The target is reactive intermediate/imine deaminase.

Target sequence: MITPVTTDKAPKAIGPYSQAARAENFLFISGQISIDPSTNELQLFSGNATEQAKLVLKNLGAILASEKLTPNHVVKTTIFLKSMNDFAAINDVYANFFGTHKPARATVEVARLPKDVAVEIEAIACYT

Starting nanobody (VHH) binder, numbered sequentially rather than by an antibody scheme: EVQLVESGGGLVQAGGSLRLSCVASGISIEGDILAWYRQPPGNERDWVATINDDDPFYADSVKGRFTVSRDNAKNTLYLQMNSLEPEDTATYYCWDYDHFIWGQGTLVTVSS

Computed backbone of the complex, before any changes:
């Protein structure tokens, strides 16, 4: 059984996808970008990757909390960057969000991201 | 200045109770997802409880003993800790998901 997950505390889906999908004991979270869920408006922060990442992780955290999960339940992340020059700054924000928890991770530089954002993060979490 | 300040920690006998407070300033917690974490001496920071609006949830190790609640009018997050055990000894931190900020911590010591 595959169950779509939605919460008003994360950006609404604007296309043929769910905010997240539950399958078995896993939650597959769609890639998050810096959209403010209260206004549903893109927040570029003048291109500041650090500020974008904070909002990205806030959105990811909201989806987790809607399913009674925490950052400690995340088993895998993928970080998509417009520029690898932003890696150190993104990594600091990421570490603050996860604390001492260390999900499996991939980080890649891409040619272009949705809405020309600097960062997108997707995650897989595990229900205990 | 934006900050979260925990208080209410201290020394307590096993089986006892404590109530922790986390007071926010410079921001409003209304509508925020808020959590308590704890860091036992020499160990990693562990999740304790989260409250999403009025919907709390807990780590298995504290379920039934701890209660998280919020008072938006006082801009305060609470953790009521009952039936305390020595393994509950830790520095307790509050976290605001929406504002991306940690508190400074309050130490709880539970003696045998």
């Amino acid at each position: 059984m595959i169950t779509p997950v939605t919460t008003d505390k994360a950006p609404k889906a604007i296309g043929p996808y769910s905010q997240a999908a539950r399958a078995e004991n896993f939650l597959f979270i769609s890639g998050q970008i810096s959209i403010d869920p209260s206004t549903n408006e893109l927040q570029l922060f003048s291109g500041n990757a650090t500020e974008q990442a904070k909002l990205v992780l806030k959105n990811l955290g909201a989806i987790l909390a809607s399913e009674k999960l925490t950052p400690n339940h995340v088993v895998k992340t993928t970080i998509f960057l417009k520029s690898m020059n932003d890696f150190a700054a993104i990594n600091d924000v990421y570490a603050n969000f996860f604390g001492t928890h260390k999900p499996a991770r991939a980080t890649v530089e891409v040619a272009r991201l949705p809405k020309d954002v600097a960062v997108e993060i997707e995650a897989i979490a595990c229900y205990t | 200045e934006v900050q979260l300040v925990e208080s209410g920690g201290g020394l307590v006998q096993a089986g006892g109770s404590l109530r922790l407070s986390c007071v926010a300033s410079g921001i409003s917690i209304e509508g925020d997802i808020l959590a308590w974490y704890r860091q036992p001496p020499g160990n990693e920071r562990d999740w304790v409880a989260t409250i999403n609006d009025d919907d709390p949830f807990y780590a298995d190790s504290v379920k039934g003993r701890f209660t998280v609640s919020r008072d938006n009018a006082k801009n305060t997050l609470y953790l009521q800790m009952n039936s305390l055990e020595p393994e509950d000894t830790a520095t307790y931190y509050c976290w605001d998901y929406d504002h991306f900020i940690w508190g400074q911590g309050t130490l709880v010591t539970v003696s045998s």

All structures here are computed models, and every binding outcome is a prediction drawn from them, not a measurement.

## Design 1: Phe100Leu

The swap Phe100Leu alters a binder CDR3 residue that lies against target Lys54, Leu57, Val93, Asn96 and Phe97. The design ranks higher than the starting sequence and becomes the incumbent, the best so far and the basis for the next swap. Leucine retains packing with target Lys54 and Phe97 and adds a backbone hydrogen bond to Asn96. Binder Trp95 now meets target Asn96 and Phe97, and binder Arg45 meets target Thr100. The smaller hydrophobic side chain may let neighboring residues settle closer.

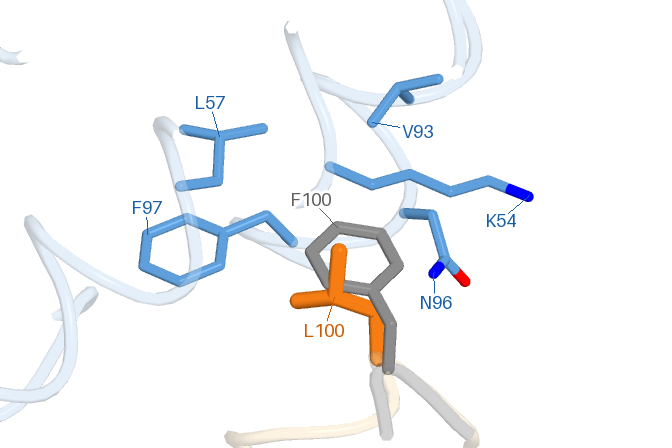
Phe100Leu, with the old side chain in gray, the new one in orange, and target Lys54, Leu57, Val93, Asn96 and Phe97 in blue. In every panel, a dashed line is a polar contact in that particular model; a bond that most other predictions lack is treated as absent in the text.

## Design 2: Tyr97Phe

Tyr97Phe removes the hydroxyl from a binder CDR3 ring that rests on target Gly61 and Pro71. Predicted binding is reduced, and the incumbent stands. Phenylalanine keeps those contacts and also reaches target Phe97, while binder Arg45 leaves target Thr100. The hydroxyl may suit a partly exposed site, although it shows no hydrogen bond to the target.

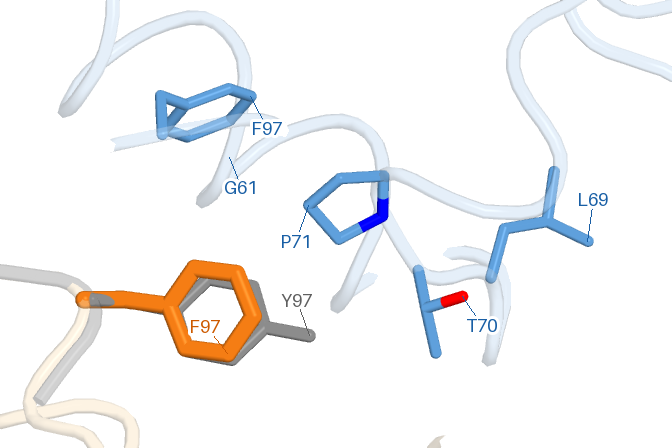
Tyr97Phe near target Gly61, Pro71 and Phe97.

## Design 3: Asn52Gly

Binder Asn52, in CDR2, hydrogen-bonds to target Lys9, and Asn52Gly deletes its side chain. This design ranks far lower and is dropped. Glycine makes no stable target contact. The salt bridge from binder Asp55 to target Lys68 also disappears, as does the packing of binder Trp47 and Phe57 with target His73 and Leu69, respectively. These wider losses suggest that a flexible glycine loosens CDR2 and its surroundings.

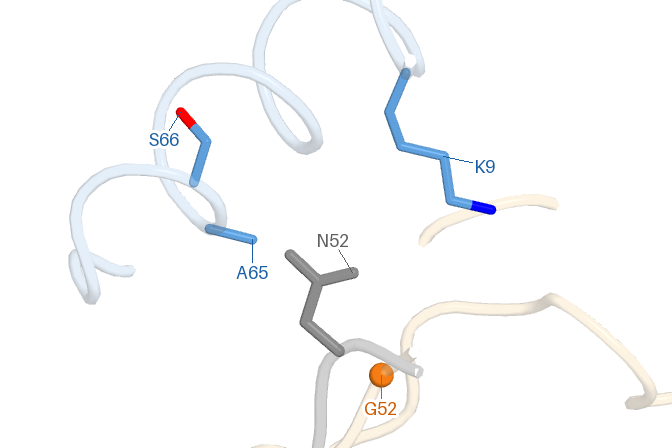
Asn52Gly with target Lys9, Ala65 and Ser66.

## Design 4: Asp98Thr

Asp98Thr neutralizes a binder CDR3 residue that both packs against target Lys58 and forms a salt bridge with it. The design underperforms in silico, so aspartate stays. Threonine still touches the lysine but cannot pair with its positive charge, which probably accounts for the decline.

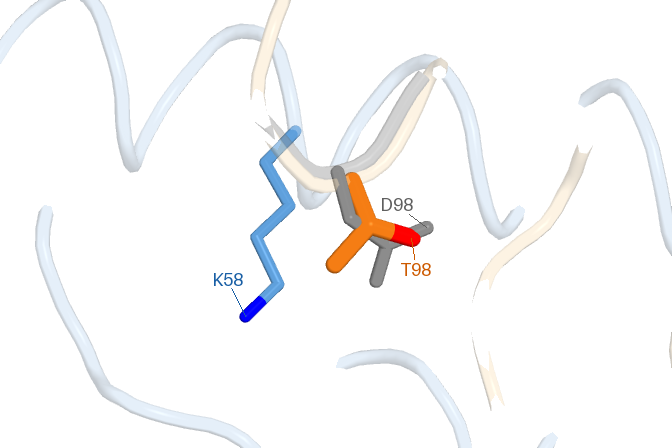
Asp98Thr beside target Lys58.

## Design 5: Thr50Pro

Thr50Pro places proline at a binder CDR2 position that only grazes target Thr70. Predicted binding is improved, and the swap joins Phe100Leu in the incumbent. Proline's own contact is just as marginal. Elsewhere, binder Asp46 gains a hydrogen bond to target Asn72 and binder Phe57 reaches target Thr70, while binder Trp95 parts from target Asn96. The benefit is likely indirect, with proline restricting the backbone in a way that positions nearby residues.

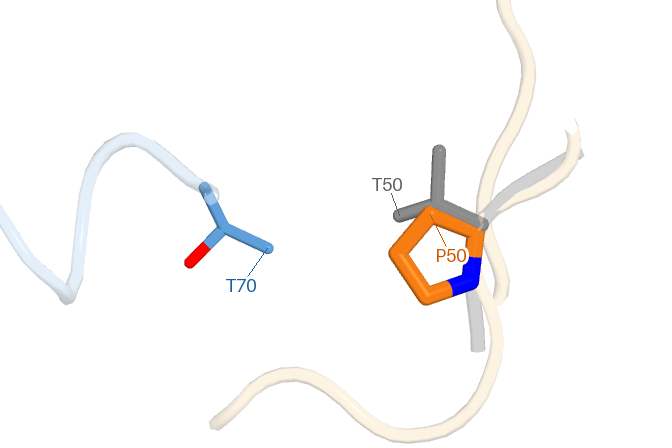
Thr50Pro beside target Thr70.

## Design 6: Tyr97Pro

In CDR3, Tyr97Pro puts proline in place of the binder ring lying on target Gly61 and Pro71. The design ranks far below the incumbent and is set aside. Proline merely brushes target Lys58. Binder Trp47 gains contact with target Asn72, but binder Ile33 leaves target Lys9, and binder Glu44 and Leu100 lose their hydrogen bonds to target Thr100 and Asn96, respectively. Being rigid and lacking an amide hydrogen, proline may distort this loop.

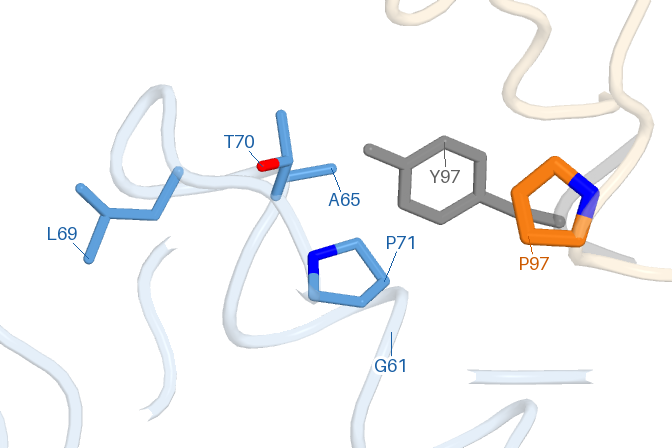
Tyr97Pro with target Gly61, Ala65 and Pro71.

## Design 7: Ile33Ser

Binder Ile33, in CDR1, fits against target Lys9 and the helical residues Ala62 and Ala65. With Ile33Ser, predicted binding is sharply reduced, and isoleucine is kept. Serine makes only faint contact with target Lys9 and Ala65, and binder Asn52 loses its hydrogen bond to that lysine. A short polar side chain probably leaves the nonpolar alanine patch uncovered.

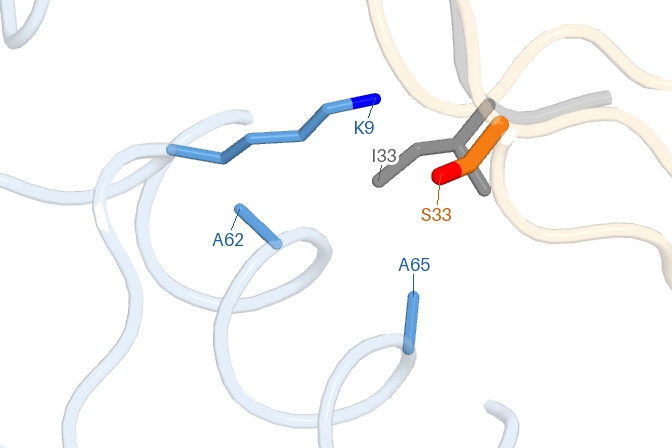
Ile33Ser with target Lys9, Ala62 and Ala65.

## Design 8: Ile33Gln

Ile33Gln brings a longer, amide-tipped side chain to the same binder position, where isoleucine contacts target Lys9, Ala62 and Ala65. It underperforms by a wide margin in silico and is discarded. Glutamine only skims those residues and target Gly61. Binder Gly31 and Asn52 lose their hydrogen bonds to target Lys9, and binder Tyr97 comes off target Gly61. Extra length apparently cannot substitute for a compact hydrophobic surface.

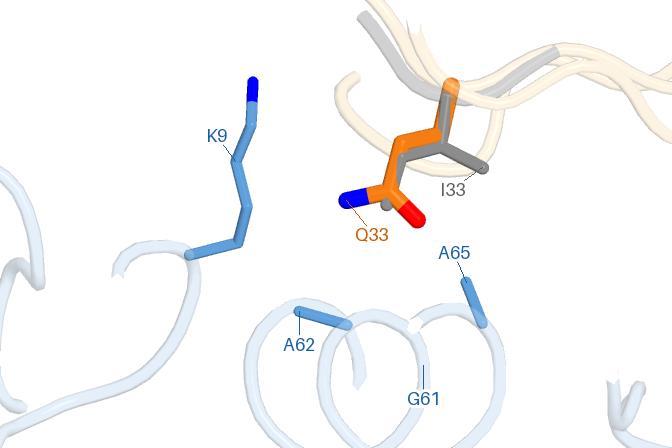
Ile33Gln with target Lys9, Gly61, Ala62 and Ala65.

## Design 9: Ile33Leu

Ile33Leu exchanges the binder isoleucine on target Lys9, Ala62 and Ala65 for its isomer. The design ranks lower, leaving the incumbent in place. Leucine packs only against target Ala65, and the hydrogen bonds from binder Asn52 to target Lys9 and from binder Glu44 to target Thr100 are lost. Hydrophobicity may soften the penalty relative to serine and glutamine, but branching next to the backbone seems to matter too.

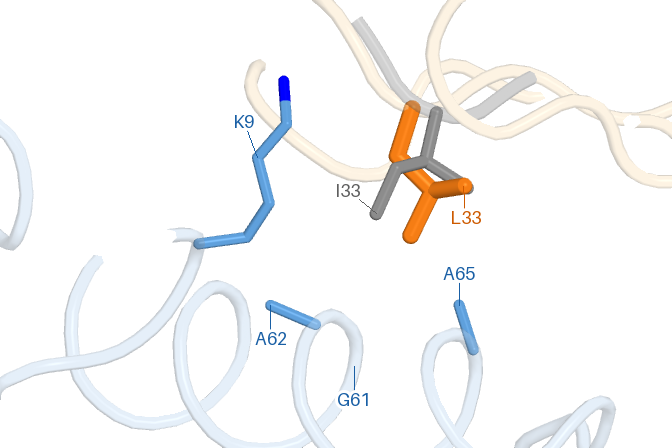
Ile33Leu near target Lys9, Gly61, Ala62 and Ala65.

## Design 10: Phe57Leu

Phe57Leu replaces a binder CDR2 ring that spans the target loop residues Lys68, Leu69 and Thr70. Predicted binding is greatly reduced, so phenylalanine remains. Leucine reaches only target Lys68, and a new contact between binder Trp47 and target Asn72 does not compensate. This stretch of the target likely calls for a broad, flat side chain, although the same swap helps at binder position 100.

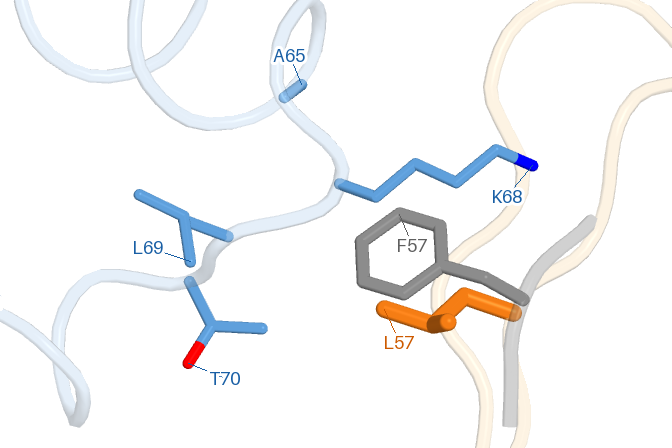
Phe57Leu with target Ala65, Lys68, Leu69 and Thr70.

## Design 11: Gly31Asn

Gly31Asn adds a side chain to a binder CDR1 residue whose backbone hydrogen-bonds to target Lys9. Predicted binding is essentially unchanged, and the incumbent is retained. The hydrogen bond gives way to a glancing contact. It may be dispensable because binder Asn52 and Asp53 still engage that lysine.

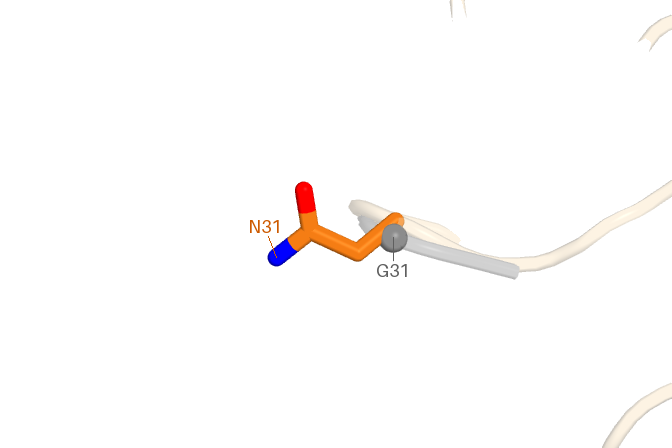
Gly31Asn, with no target residue close enough to be drawn.

## Design 12: Tyr97Arg

Tyr97Arg introduces a long, positive side chain where the binder tyrosine meets target Gly61 and Pro71. The design ranks much lower and is not kept. Arginine hydrogen-bonds to the backbone of target Gly61 and packs against Gly61 and Ala62, while binder Trp95 reaches target Pro71. However, binder Ile33 loses target Lys9 and Ala62, and binder Gly31 loses its bond to that lysine. Arginine seems to gain its contacts by displacing CDR1.

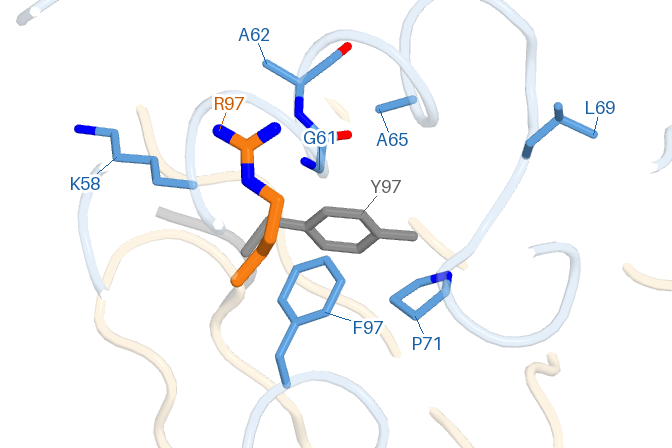
Tyr97Arg with target Lys58, Gly61, Ala62 and Pro71.

## Design 13: Gly31Val

Gly31Val puts a branched hydrophobic residue in place of the binder glycine that bonds through its backbone to target Lys9. It ranks about level with the incumbent, which keeps glycine. Valine lacks the hydrogen bond and scarcely reaches the lysine. Similar results with asparagine and valine suggest that side chains here lie largely outside the interface.

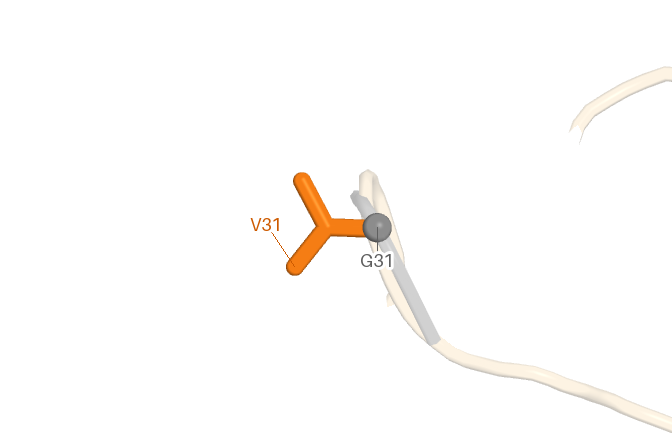
Gly31Val, with no target residue near enough to appear.

## Design 14: Tyr97Thr

Tyr97Thr trades the binder ring on target Gly61 and Pro71 for a small, hydroxyl-bearing side chain. The design outperforms the incumbent in silico and replaces it, carrying Thr50Pro and Phe100Leu along. Threonine touches only target Gly61, while binder Leu100 shifts from target Phe97 onto Leu57 and Lys58. A compact, neutral, polar residue may let CDR3 settle against the target helix without proline's constraint or arginine's reach.

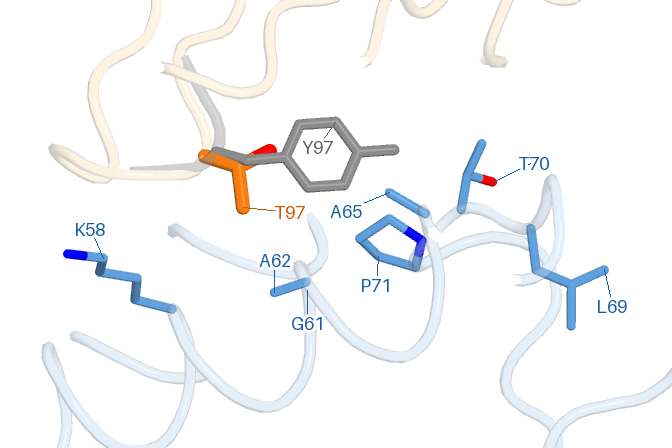
Tyr97Thr with target Lys58, Gly61, Ala62 and Pro71.

## Design 15: Leu100Arg

Binder Leu100 now rests on target Leu57 and Lys58, with a backbone hydrogen bond to Asn96, and Leu100Arg makes it positively charged. Predicted binding is strongly reduced, and leucine stays. The model yields no reliable bound arrangement, so new contacts cannot be assigned. Plausibly, arginine suits neither the hydrophobic patch nor the nearby positive charges of target Lys54 and Lys58.

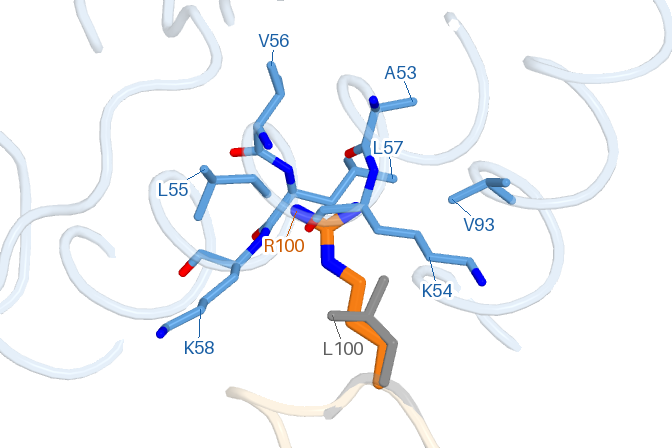
Leu100Arg laid onto the incumbent's pose, with target Lys54, Leu57, Lys58 and Val93.

## Design 16: Leu100Phe

Leu100Phe restores the binder's original ring in place of the leucine that contacts target Leu57, Lys58 and Asn96. The design ranks lower and is not carried forward. Phenylalanine again covers target Lys54, Leu57, Val93, Asn96 and Phe97, but lacks the backbone hydrogen bond to Asn96. As in Design 1, loop placement appears to count for more than breadth of side-chain contact here.

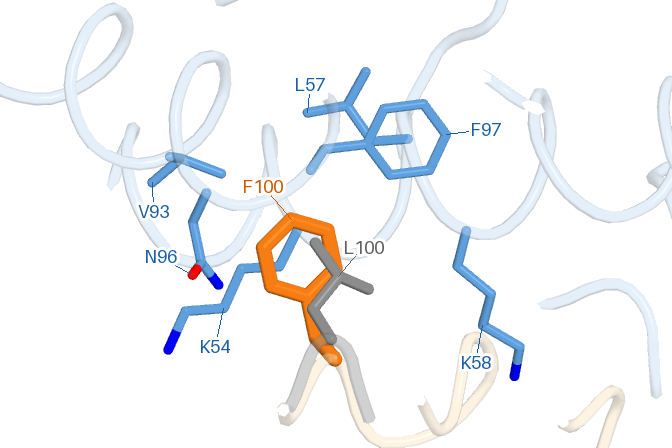
Leu100Phe with target Lys54, Leu57, Lys58, Val93, Asn96 and Phe97.

## Design 17: Ile33Met

Ile33Met sets an unbranched hydrophobic chain where the binder isoleucine meets target Lys9, Ala62 and Ala65. It underperforms in silico, and the incumbent holds. Methionine lies on target Gly61 and Ala62 instead, and binder Leu100 loses its packing with target Leu57 and Lys58. Like leucine at position 33, methionine seems to offer suitable chemistry in a less suitable shape.

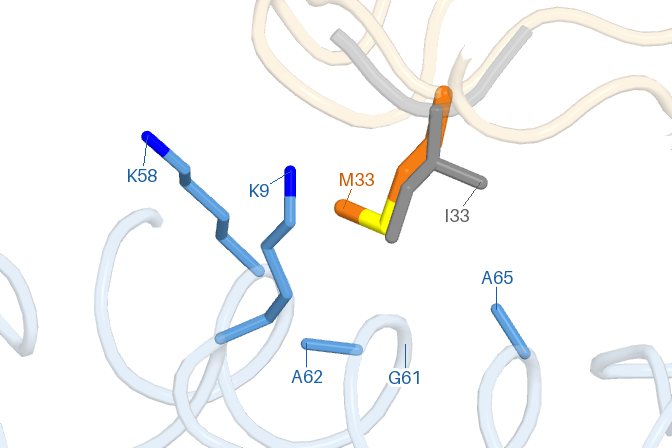
Ile33Met with target Lys9, Lys58, Gly61, Ala62 and Ala65.

## The best design and what the predictions favor

Design 14, combining Thr50Pro, Tyr97Thr and Phe100Leu, is the best overall. It ranks far higher than the starting nanobody, and its interface is predicted with confidence.

Final sequence: EVQLVESGGGLVQAGGSLRLSCVASGISIEGDILAWYRQPPGNERDWVAPINDDDPFYADSVKGRFTVSRDNAKNTLYLQMNSLEPEDTATYYCWDTDHLIWGQGTLVTVSS

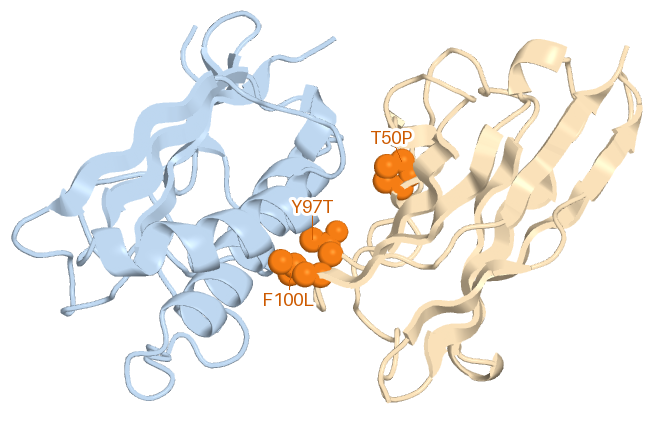
The whole final complex, with the target in pale blue, the binder in pale orange, and the side chains that differ from the start as orange spheres.

The predictions favor hydrophobic side chains shaped to each patch of the target. Binder position 33 prefers isoleucine against target Lys9, Ala62 and Ala65. Binder position 57 prefers an aromatic ring across target Lys68 to Thr70, and binder position 100 prefers leucine against target Leu57 and Lys58.

They also favor acidic or polar partners for the target's lysines: binder Asp98 for Lys58 and binder Asn52 for Lys9. Salt bridges from binder Asp53 to target Lys9 and from binder Asp55 to target Lys68 fit this pattern, though neither binder residue is varied. Also untested are the contacts of binder Glu44 to Trp47, Trp95 and Trp102. Proline at binder position 50 and threonine at 97 seem to help by positioning their neighbors, while position 31 tolerates asparagine or valine.

In the binder, the predictions disfavor polar or differently shaped residues at 33, glycine at 52, leucine at 57 and loss of the negative charge at 98. They likewise disfavor proline at 97, and arginine or phenylalanine at 97 or 100, even where the larger side chain touches more of the target.